# Substitutions in a nanobody against a Cellvibrio metal-binding protein

A glutamate sits in a loop just ahead of a short hydrophobic strand, offering both a negative charge and a carbon stem to pack against. It belongs to the target, a periplasmic metal-binding protein-related protein from Cellvibrio, of which the sequence may represent one domain. The binder is a nanobody of 126 residues. All structures and changes in binding described here come from computation, not measurement.

Target: MTTLLVKNMTCGSCARHITQAVKALDPDAQLTIDIPARKVSIDSTQPVGDLVKAIEAVDYEVAVASE

Starting nanobody: EVQLVESGGGLVQAGDSLRLSCTASGRTSGILLTAWFRQAPGKEREFVSVISITVRFIDYADSVRGRFSISADSAKNTVYLQMNSLKPEDTAVYYCAVSLWYRKSKGYPPDFYSHWGQGTQVTVSS

The two are predicted to dock like this:
């Protein structure tokens, strides 16, 4: 389980683009998105760095949540 | 809070090599980018190189590509900048900086980095 902060994820369209980017990397990934908190929780076997890279590639700034 | 300490600067001759170190302490676990910047007298800080261990990403400014090499030792919380074939125009104060955020698509502006070291002087004489 990886929790990411995604800057400027402000709407459902943003959440859909992020979901599509993650699913392109791992079709079996399960995502929980909390738009007000700017948090994306991802259940995936992919390394956290690859998840971060995939989301940044669709023009989002990404941080790894420490908690 | 994150604290950064640069070391390894000095006076060298053109063509020499020098290795800078940037050691991070404090709350380092969320760092996604560690970068080197440099500032010559009367100039703005300019990007030199960046590394992300987590993302497995490295980049260089065109002016140093092929001469400088960035690396990391995660066990020591230390990032290195190996500077080979030094030129007088490499003379500057070198700073390390970190960001908790990952972005590469819009370059590497200094305001993207939240924590900075105090800098180490590198002087390259002809």
């Amino acid at each position: 389980m990886t929790t990411l902060l995604v800057k400027n994820m402000t709407c459902g369209s943003c959440a859909r683009h992020i979901t599509q980017a993650v699913k392109a990397l791992d079709p079996d990934a399960q995502l929980t998105i909390d738009i007000p908190a700017r948090k994306v929780s991802i259940d995936s076997t992919q390394p956290v760095g690859d998840l971060v890279k995939a989301i940044e590639a669709v023009d989002y700034e990404v941080a790894v949540a420490s908690e | 809070e994150v604290q950064l300490v640069e070391s390894g600067g000095g006076l060298v001759q053109a063509g020499d090599s020098l290795r800078l170190s940037c050691t991070a302490s404090g709350r380092t676990s969320g760092i996604l980018l560690t970068a080197w910047f440099r500032q010559a007298p009367g100039k703005e800080r300019e990007f030199v190189s960046v590394i992300s261990i987590t993302v497995r990403f490295i980049d260089y400014a065109d002016s140093v590509r092929g001469r400088f090499s960035i690396s990391a030792d995660s066990a020591k919380n230390t990032v290195y900048l190996q500077m080979n074939s030094l030129k007088p125009e490499d003379t500057a104060v070198y700073y390390c900086a970190v960001s908790l955020w990952y972005r590469k698509s819009k370059g590497y502006p200094p305001d993207f980095y939240s924590h900075w070291g105090q800098g180490t002087q590198v002087t390259v004489s002809s």

Numbering runs sequentially along each chain and follows no antibody scheme. Each trial is compared with the working design, the best up to that point.

## Tyrosine in place of Leu100

This CDR3 substitution is predicted to enhance affinity for the target. Both side chains only graze the target strand at Val62, Ala63 and Val64, so the contacts do not explain the gain. Tyr100 enters the working design.

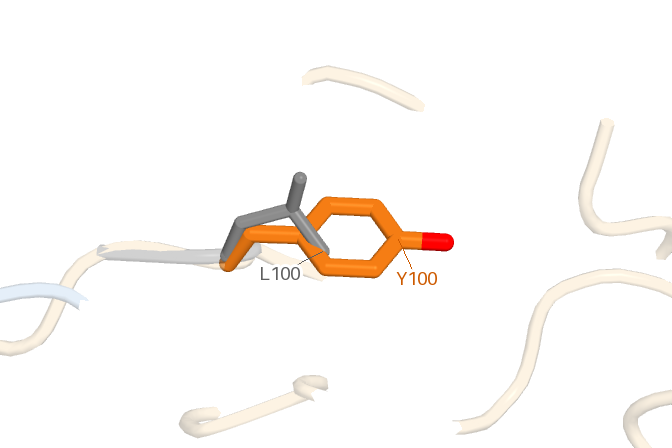
Tyrosine in place of Leu100, with no target residue near enough to draw; close-ups show old side chains in gray, new ones in orange and target residues in blue. Dashes in these pictures mark polar contacts in a single prediction; some don't hold up in repeat predictions, and the text doesn't count them.

## Threonine in place of Ser105, leucine in place of Phe112

These CDR3 substitutions bring a large predicted impairment. In the working design, Ser105 hydrogen-bonds to the target's helical Glu56, and Phe112 rests against the loop glutamate, Glu61. The variant has no reliable modelled placement, and either change could be responsible.

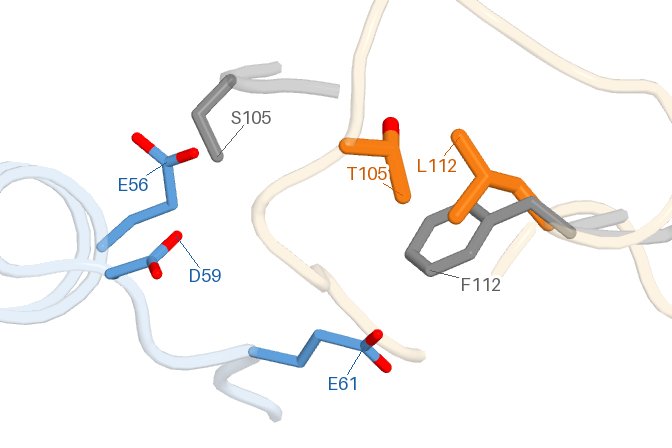
Thr105 and Leu112, overlaid on the earlier pose near target Glu56, Asp59 and Glu61.

## Methionine in place of Val55, glycine in place of Tyr102

The predicted result of this pair is much poorer binding. Val55 in CDR2 lies against target Val52 and Lys53. Tyr102 in CDR3 covers target Val52 and Glu56 while forming a backbone-to-backbone hydrogen bond with Val62. Glycine removes the ring and loosens the chain, which may be why no dependable pose emerges, although methionine could contribute.

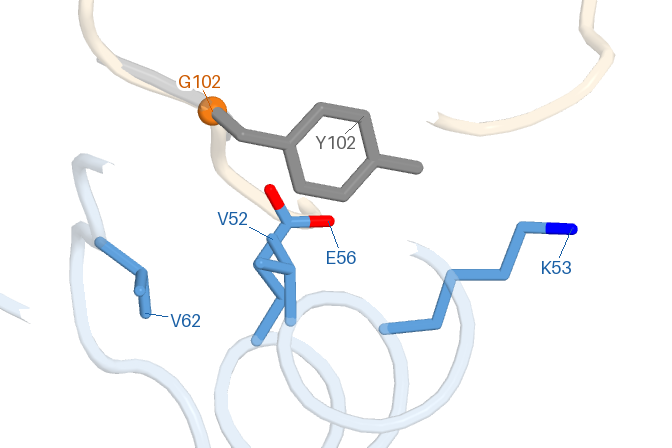
Glycine in place of Tyr102, near target Val52, Lys53, Glu56 and Val62.

## Tyrosine in place of Lys104, isoleucine in place of Phe112

The expected effect of these substitutions is far weaker binding. Lys104 uses its backbone to hydrogen-bond to target Glu56, something tyrosine could in principle also do. However, the ring against target Glu61 is removed too, and the variant's uncertain placement leaves the cause open.

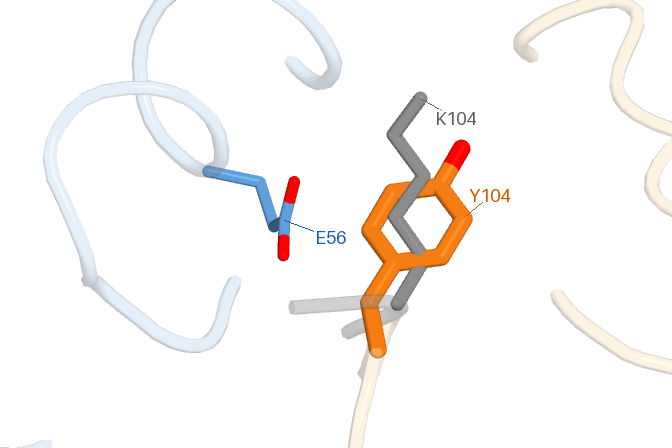
Tyr104, overlaid on the earlier pose beside target Glu56.

## Arginine in place of both Trp101 and Lys104

With these arginines in CDR3, the target is predicted to be engaged far less well. Trp101 spreads across target Leu5, Lys7, Glu61, Val62 and Ala63. Arg101 forms a salt bridge with Glu61, but gives up most of that packing and puts positive charge near Lys7.

Arg104 keeps the backbone bond to target Glu56, while the binder's Ser105 loses its bonds there, and Arg103 shifts its salt bridge from target Glu61 to Asp59. Charge pairing seems a poor exchange for the broad indole ring, though neither substitution is tested alone.

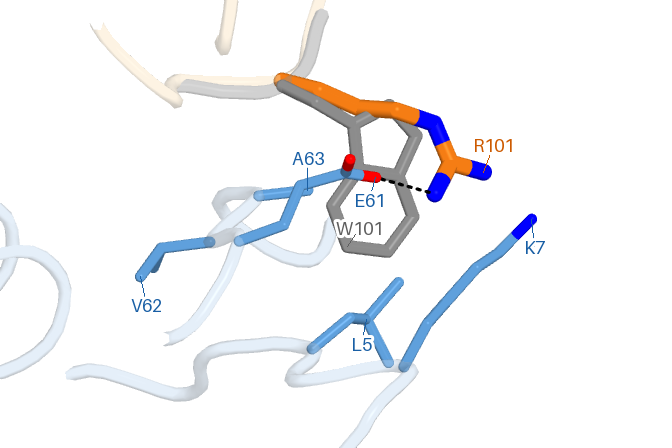
Arginine in place of Trp101, among target Leu5, Lys7, Glu61, Val62 and Ala63.

## Arginine in place of Thr54, aspartate in place of Arg56

What this CDR2 pair does to predicted binding is strengthen it. Thr54 only brushes target Val48 and Gly49, whereas the longer arginine packs against Val48 and forms a salt bridge with Glu67. The binder's Arg56 had paired with target Asp50, and its replacement makes no lasting contact. Moving the positive charge apparently pays, and both substitutions are carried forward.

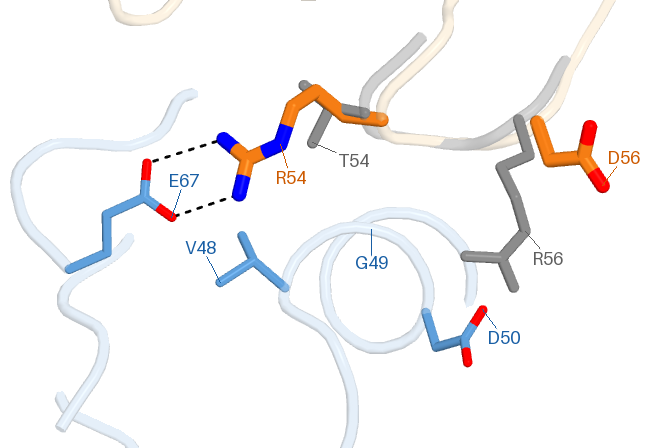
Arg54 and Asp56 of the binder, near target Val48, Gly49, Asp50 and Glu67.

## Methionine in place of Leu32

This CDR1 substitution is predicted to reduce affinity. Leucine sits against target Val64, and methionine keeps that contact while also reaching Val52. The added reach brings no benefit, perhaps because compact, branched leucine fits better than a flexible chain.

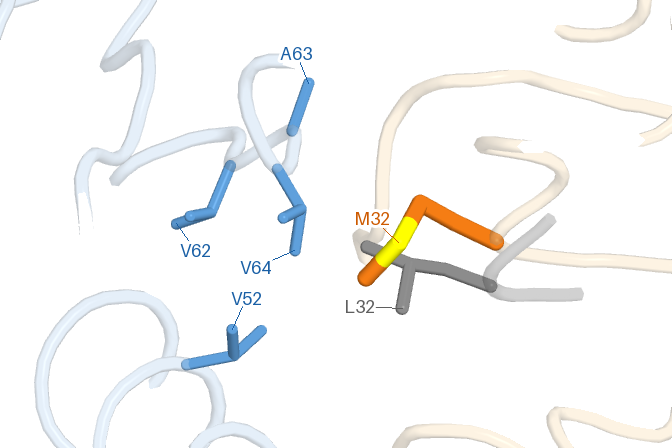
Methionine in place of Leu32, near target Val52, Val62, Ala63 and Val64.

## Arginine in place of Tyr102, isoleucine in place of Phe112

A severe impairment is computed for this pair. Aromatic packing is removed from target Val52 and Glu56 on one side and Glu61 on the other, and the variant finds no convincing pose. Every variant lacking Phe112 so far carries a second substitution, so that ring's own contribution is unresolved.

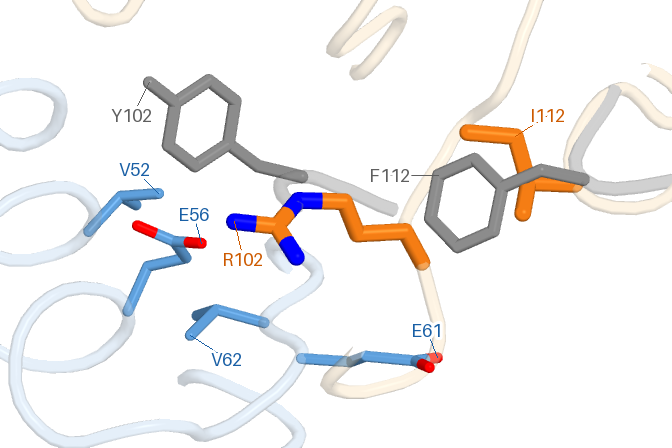
Arg102 and Ile112, overlaid on the earlier pose near target Val52, Glu56, Glu61 and Val62.

## Histidine in place of Gly30

On balance, this CDR1 substitution leaves predicted binding about the same. Glycine has no lasting contact. Histidine packs against target Val64 and hydrogen-bonds to its backbone and to Glu67. The cost of shedding water or restricting the loop may offset these gains, and the working design keeps Gly30.

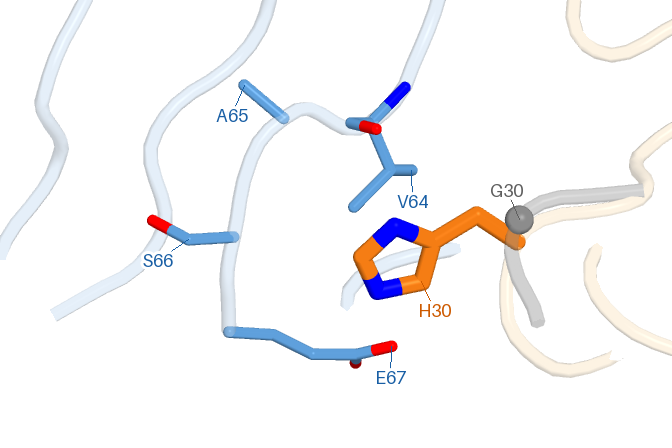
Histidine in place of Gly30, beside target Val64, Ala65, Ser66 and Glu67.

## Glycine in place of Tyr108, leucine in place of Pro109

The expected effect of this CDR3 pair is stronger binding. Neither position holds a steady contact before or after, but their neighbors rearrange. The binder's Arg103 gives up its salt bridge with target Glu61, engages both the charge and backbone of Glu56, and packs against Asp59. Its Ser105 loses a backbone bond to Glu56.

Removing a bulky ring and a rigid proline plausibly lets the loop settle differently. Both substitutions join the working design.

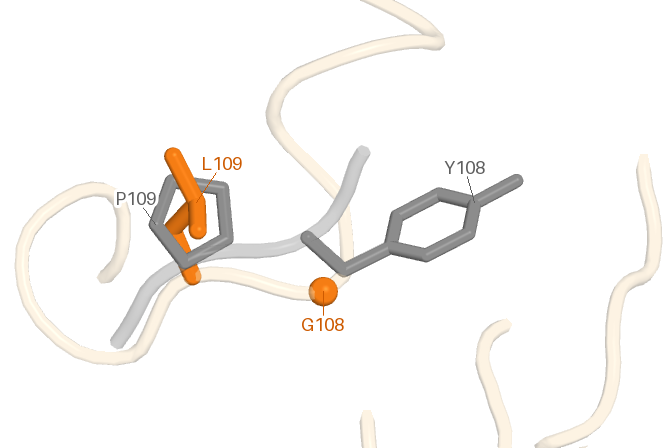
Gly108 and Leu109, with no target residue near enough to draw.

## Valine in place of Arg54

With valine here, the target is predicted to be engaged less well. Arginine's packing on target Val48 and its salt bridge with Glu67 give way to glancing contact with Val48 and Gly49. The binder's Leu32 gains contact with target Ala63, apparently too little to compensate.

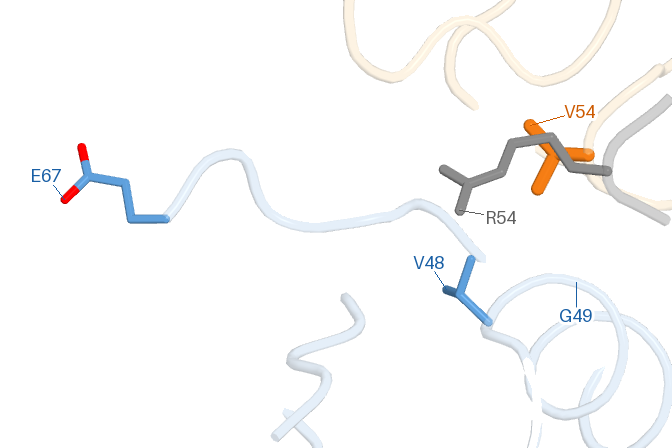
Valine in place of Arg54, near target Val48, Gly49 and Glu67.

## Lysine in place of Tyr102

This substitution sharply weakens predicted binding, and no trustworthy pose remains. Because it comes alone, it isolates the importance of Tyr102. Lysine might seem a good partner for target Glu56, but the site probably needs a broad ring that also covers hydrophobic Val52.

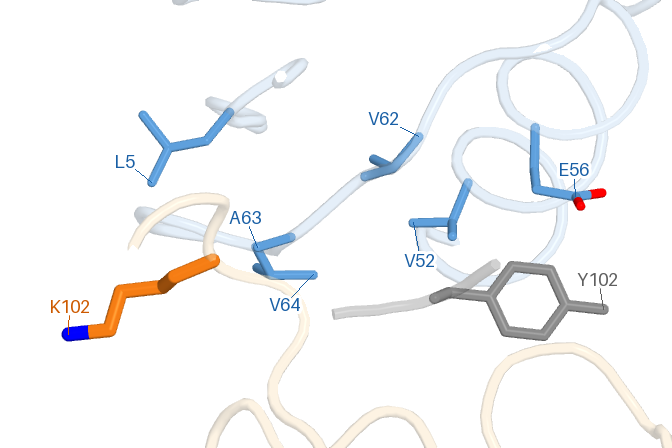
Lys102, overlaid on the earlier pose near target Val52, Glu56 and Val62.

## Isoleucine in place of Val55, histidine in place of Arg103

These substitutions are predicted to reduce affinity greatly. Ile55 keeps valine's packing, adding contact with target Gly49 and a backbone bond to Lys53. His103 retains only the packing on target Glu61, losing arginine's salt bridges with Glu56 and Asp59. A shorter, mostly neutral side chain on this acidic patch is the likelier cause, though it is not isolated.

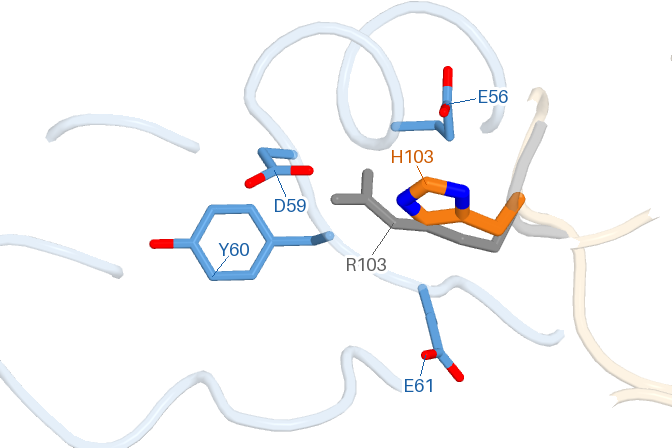
Histidine in place of Arg103, near target Glu56, Asp59, Tyr60 and Glu61.

## Serine in place of Arg54

Serine here brings a predicted impairment. It merely skims target Gly49 and Asp50, with no packing on Val48 or salt bridge to Glu67. Small polar and small hydrophobic residues both fall short, suggesting that length, charge or both matter.

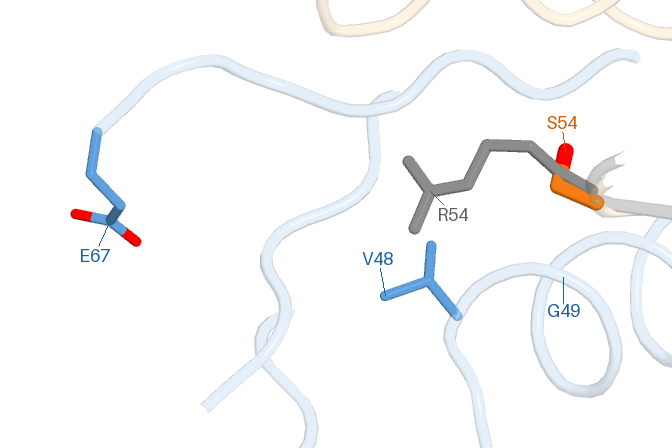
Serine in place of Arg54, near target Val48, Gly49 and Glu67.

## Glutamine in place of Arg54, phenylalanine in place of Val55

The computed result of this pair is much poorer binding. Neutral Gln54 holds no lasting contact, while Phe55 extends valine's packing to target Gly49. Elsewhere, the binder's Leu32 leaves target Val64, and its Arg103 turns from target Glu56 toward Asp59 and Glu61. The larger ring may displace the binder, compounding the lost salt bridge to Glu67.

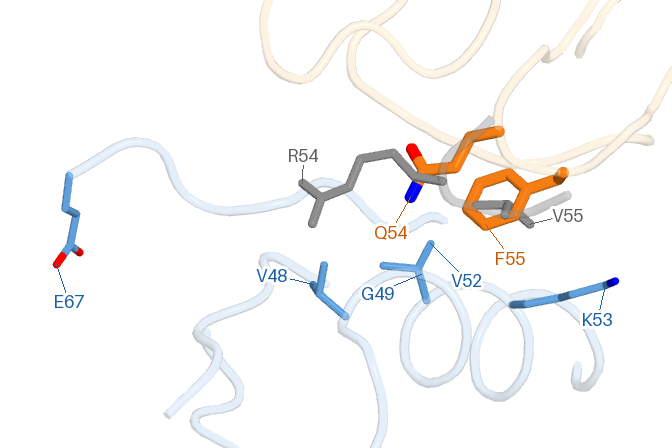
Gln54 and Phe55, near target Val48, Gly49, Val52, Lys53 and Glu67.

## Lysine in place of Trp101, tyrosine in place of Arg103

The expected effect of these substitutions is far weaker binding, with no reliable placement. They remove both the indole lying across the target strand and the charge paired with target Glu56 and Asp59. An aromatic and a basic residue are still present, but seemingly not where the surface can use them.

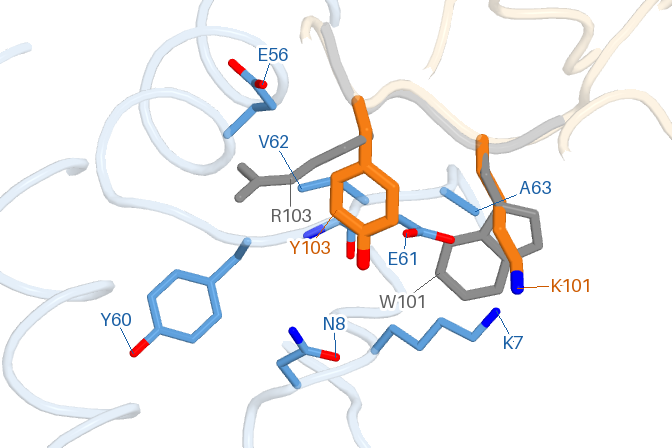
Lys101 and Tyr103, overlaid on the earlier pose near target Lys7, Glu56, Glu61 and Val62.

## Phenylalanine in place of Leu32

With phenylalanine here, the target is predicted to be engaged far less well. The ring contacts target Val52 instead of Val64, and the binder's Arg54 loses its salt bridge with target Glu67. As with methionine, a longer side chain reaches Val52 without benefit, which suggests limited room.

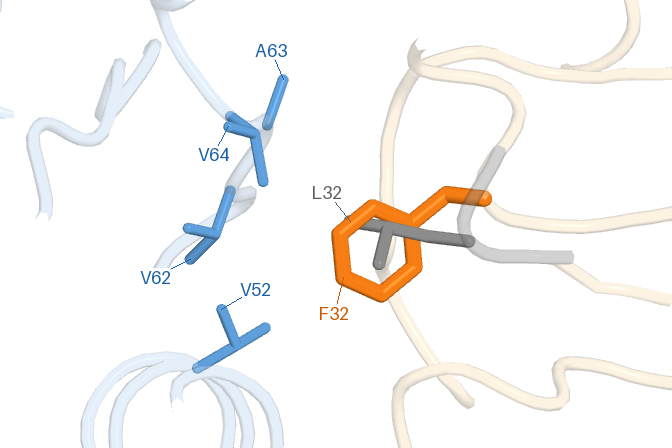
Phenylalanine in place of Leu32, near target Val52, Val62, Ala63 and Val64.

## Tyrosine in place of Trp101, isoleucine in place of Tyr102

This pair weakens predicted binding. Tyr101 touches the same target residues as tryptophan. Ile102 keeps the backbone bond to target Val62 and the packing on Glu56, but misses Val52, and the binder's Arg103 loses its bonds to Glu56. Retaining aromatic and hydrophobic character may explain why the loss is milder than in other trials at these positions.

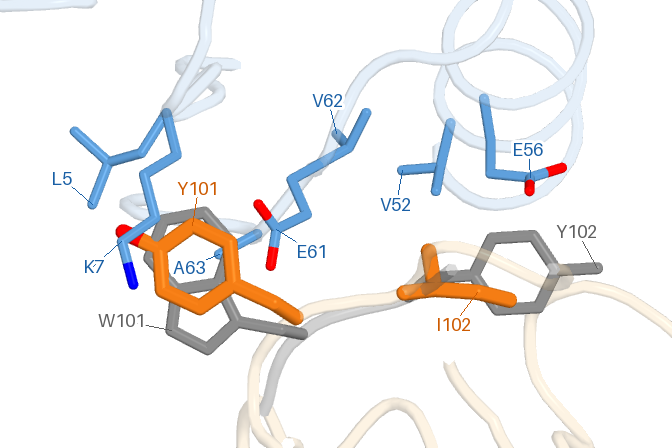
Tyr101 and Ile102, near target Leu5, Lys7, Val52, Glu56, Glu61 and Val62.

## Methionine in place of Tyr100, lysine in place of Tyr102

These substitutions are predicted to reduce affinity greatly, leaving no dependable pose. Tyr100 only grazes the target strand, whereas Tyr102 packs against the helix. Lys102 causes a large predicted loss by itself, so little can be learned about methionine.

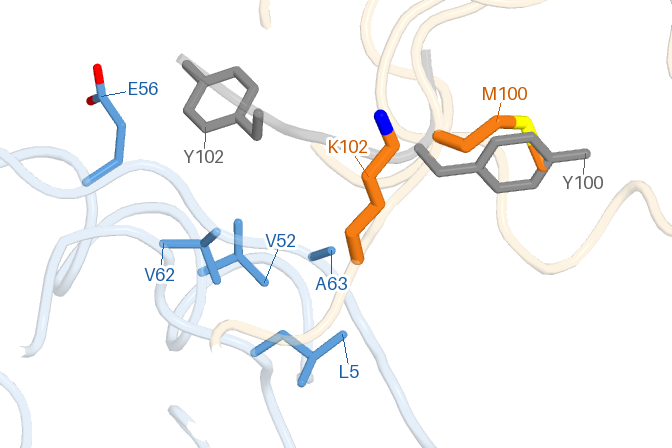
Met100 and Lys102, overlaid on the earlier pose near target Leu5, Val52, Glu56, Val62 and Ala63.

## The final design and what the target asks of a binder

The best design overall carries Arg54, Asp56, Tyr100, Gly108 and Leu109. Its predicted binding is far better than that of the starting nanobody, and its interface is modelled with confidence.

Final nanobody: EVQLVESGGGLVQAGDSLRLSCTASGRTSGILLTAWFRQAPGKEREFVSVISIRVDFIDYADSVRGRFSISADSAKNTVYLQMNSLKPEDTAVYYCAVSYWYRKSKGGLPDFYSHWGQGTQVTVSS

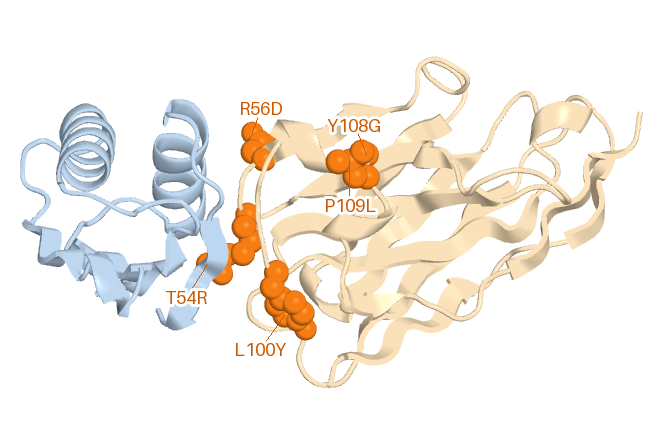
The final complex, with the target in pale blue, the binder in pale orange and side chains that differ from the start as orange spheres.

The predictions favor an aromatic center in CDR3, with Trp101 across the target strand and Tyr102 against target Val52 and Glu56, its backbone bonded to Val62. Around this center they favor long, positive side chains, with Arg54 reaching target Glu67 and Arg103 reaching target Glu56 and Asp59. In the final model, the binder's Lys104 also bonds to target Glu56 through its backbone, while Lys106 and Phe112 meet target Glu61.

Modest hydrophobic residues appear to suit binder positions 32 and 55, although the case for Val55, like that for Phe112, rests on paired substitutions. The predictions disfavor basic residues in the aromatic center, neutral replacements for the two arginines, and longer side chains at position 32. Added contacts alone do not ensure a predicted gain, while substitutions that shape CDR3 may help without touching the target.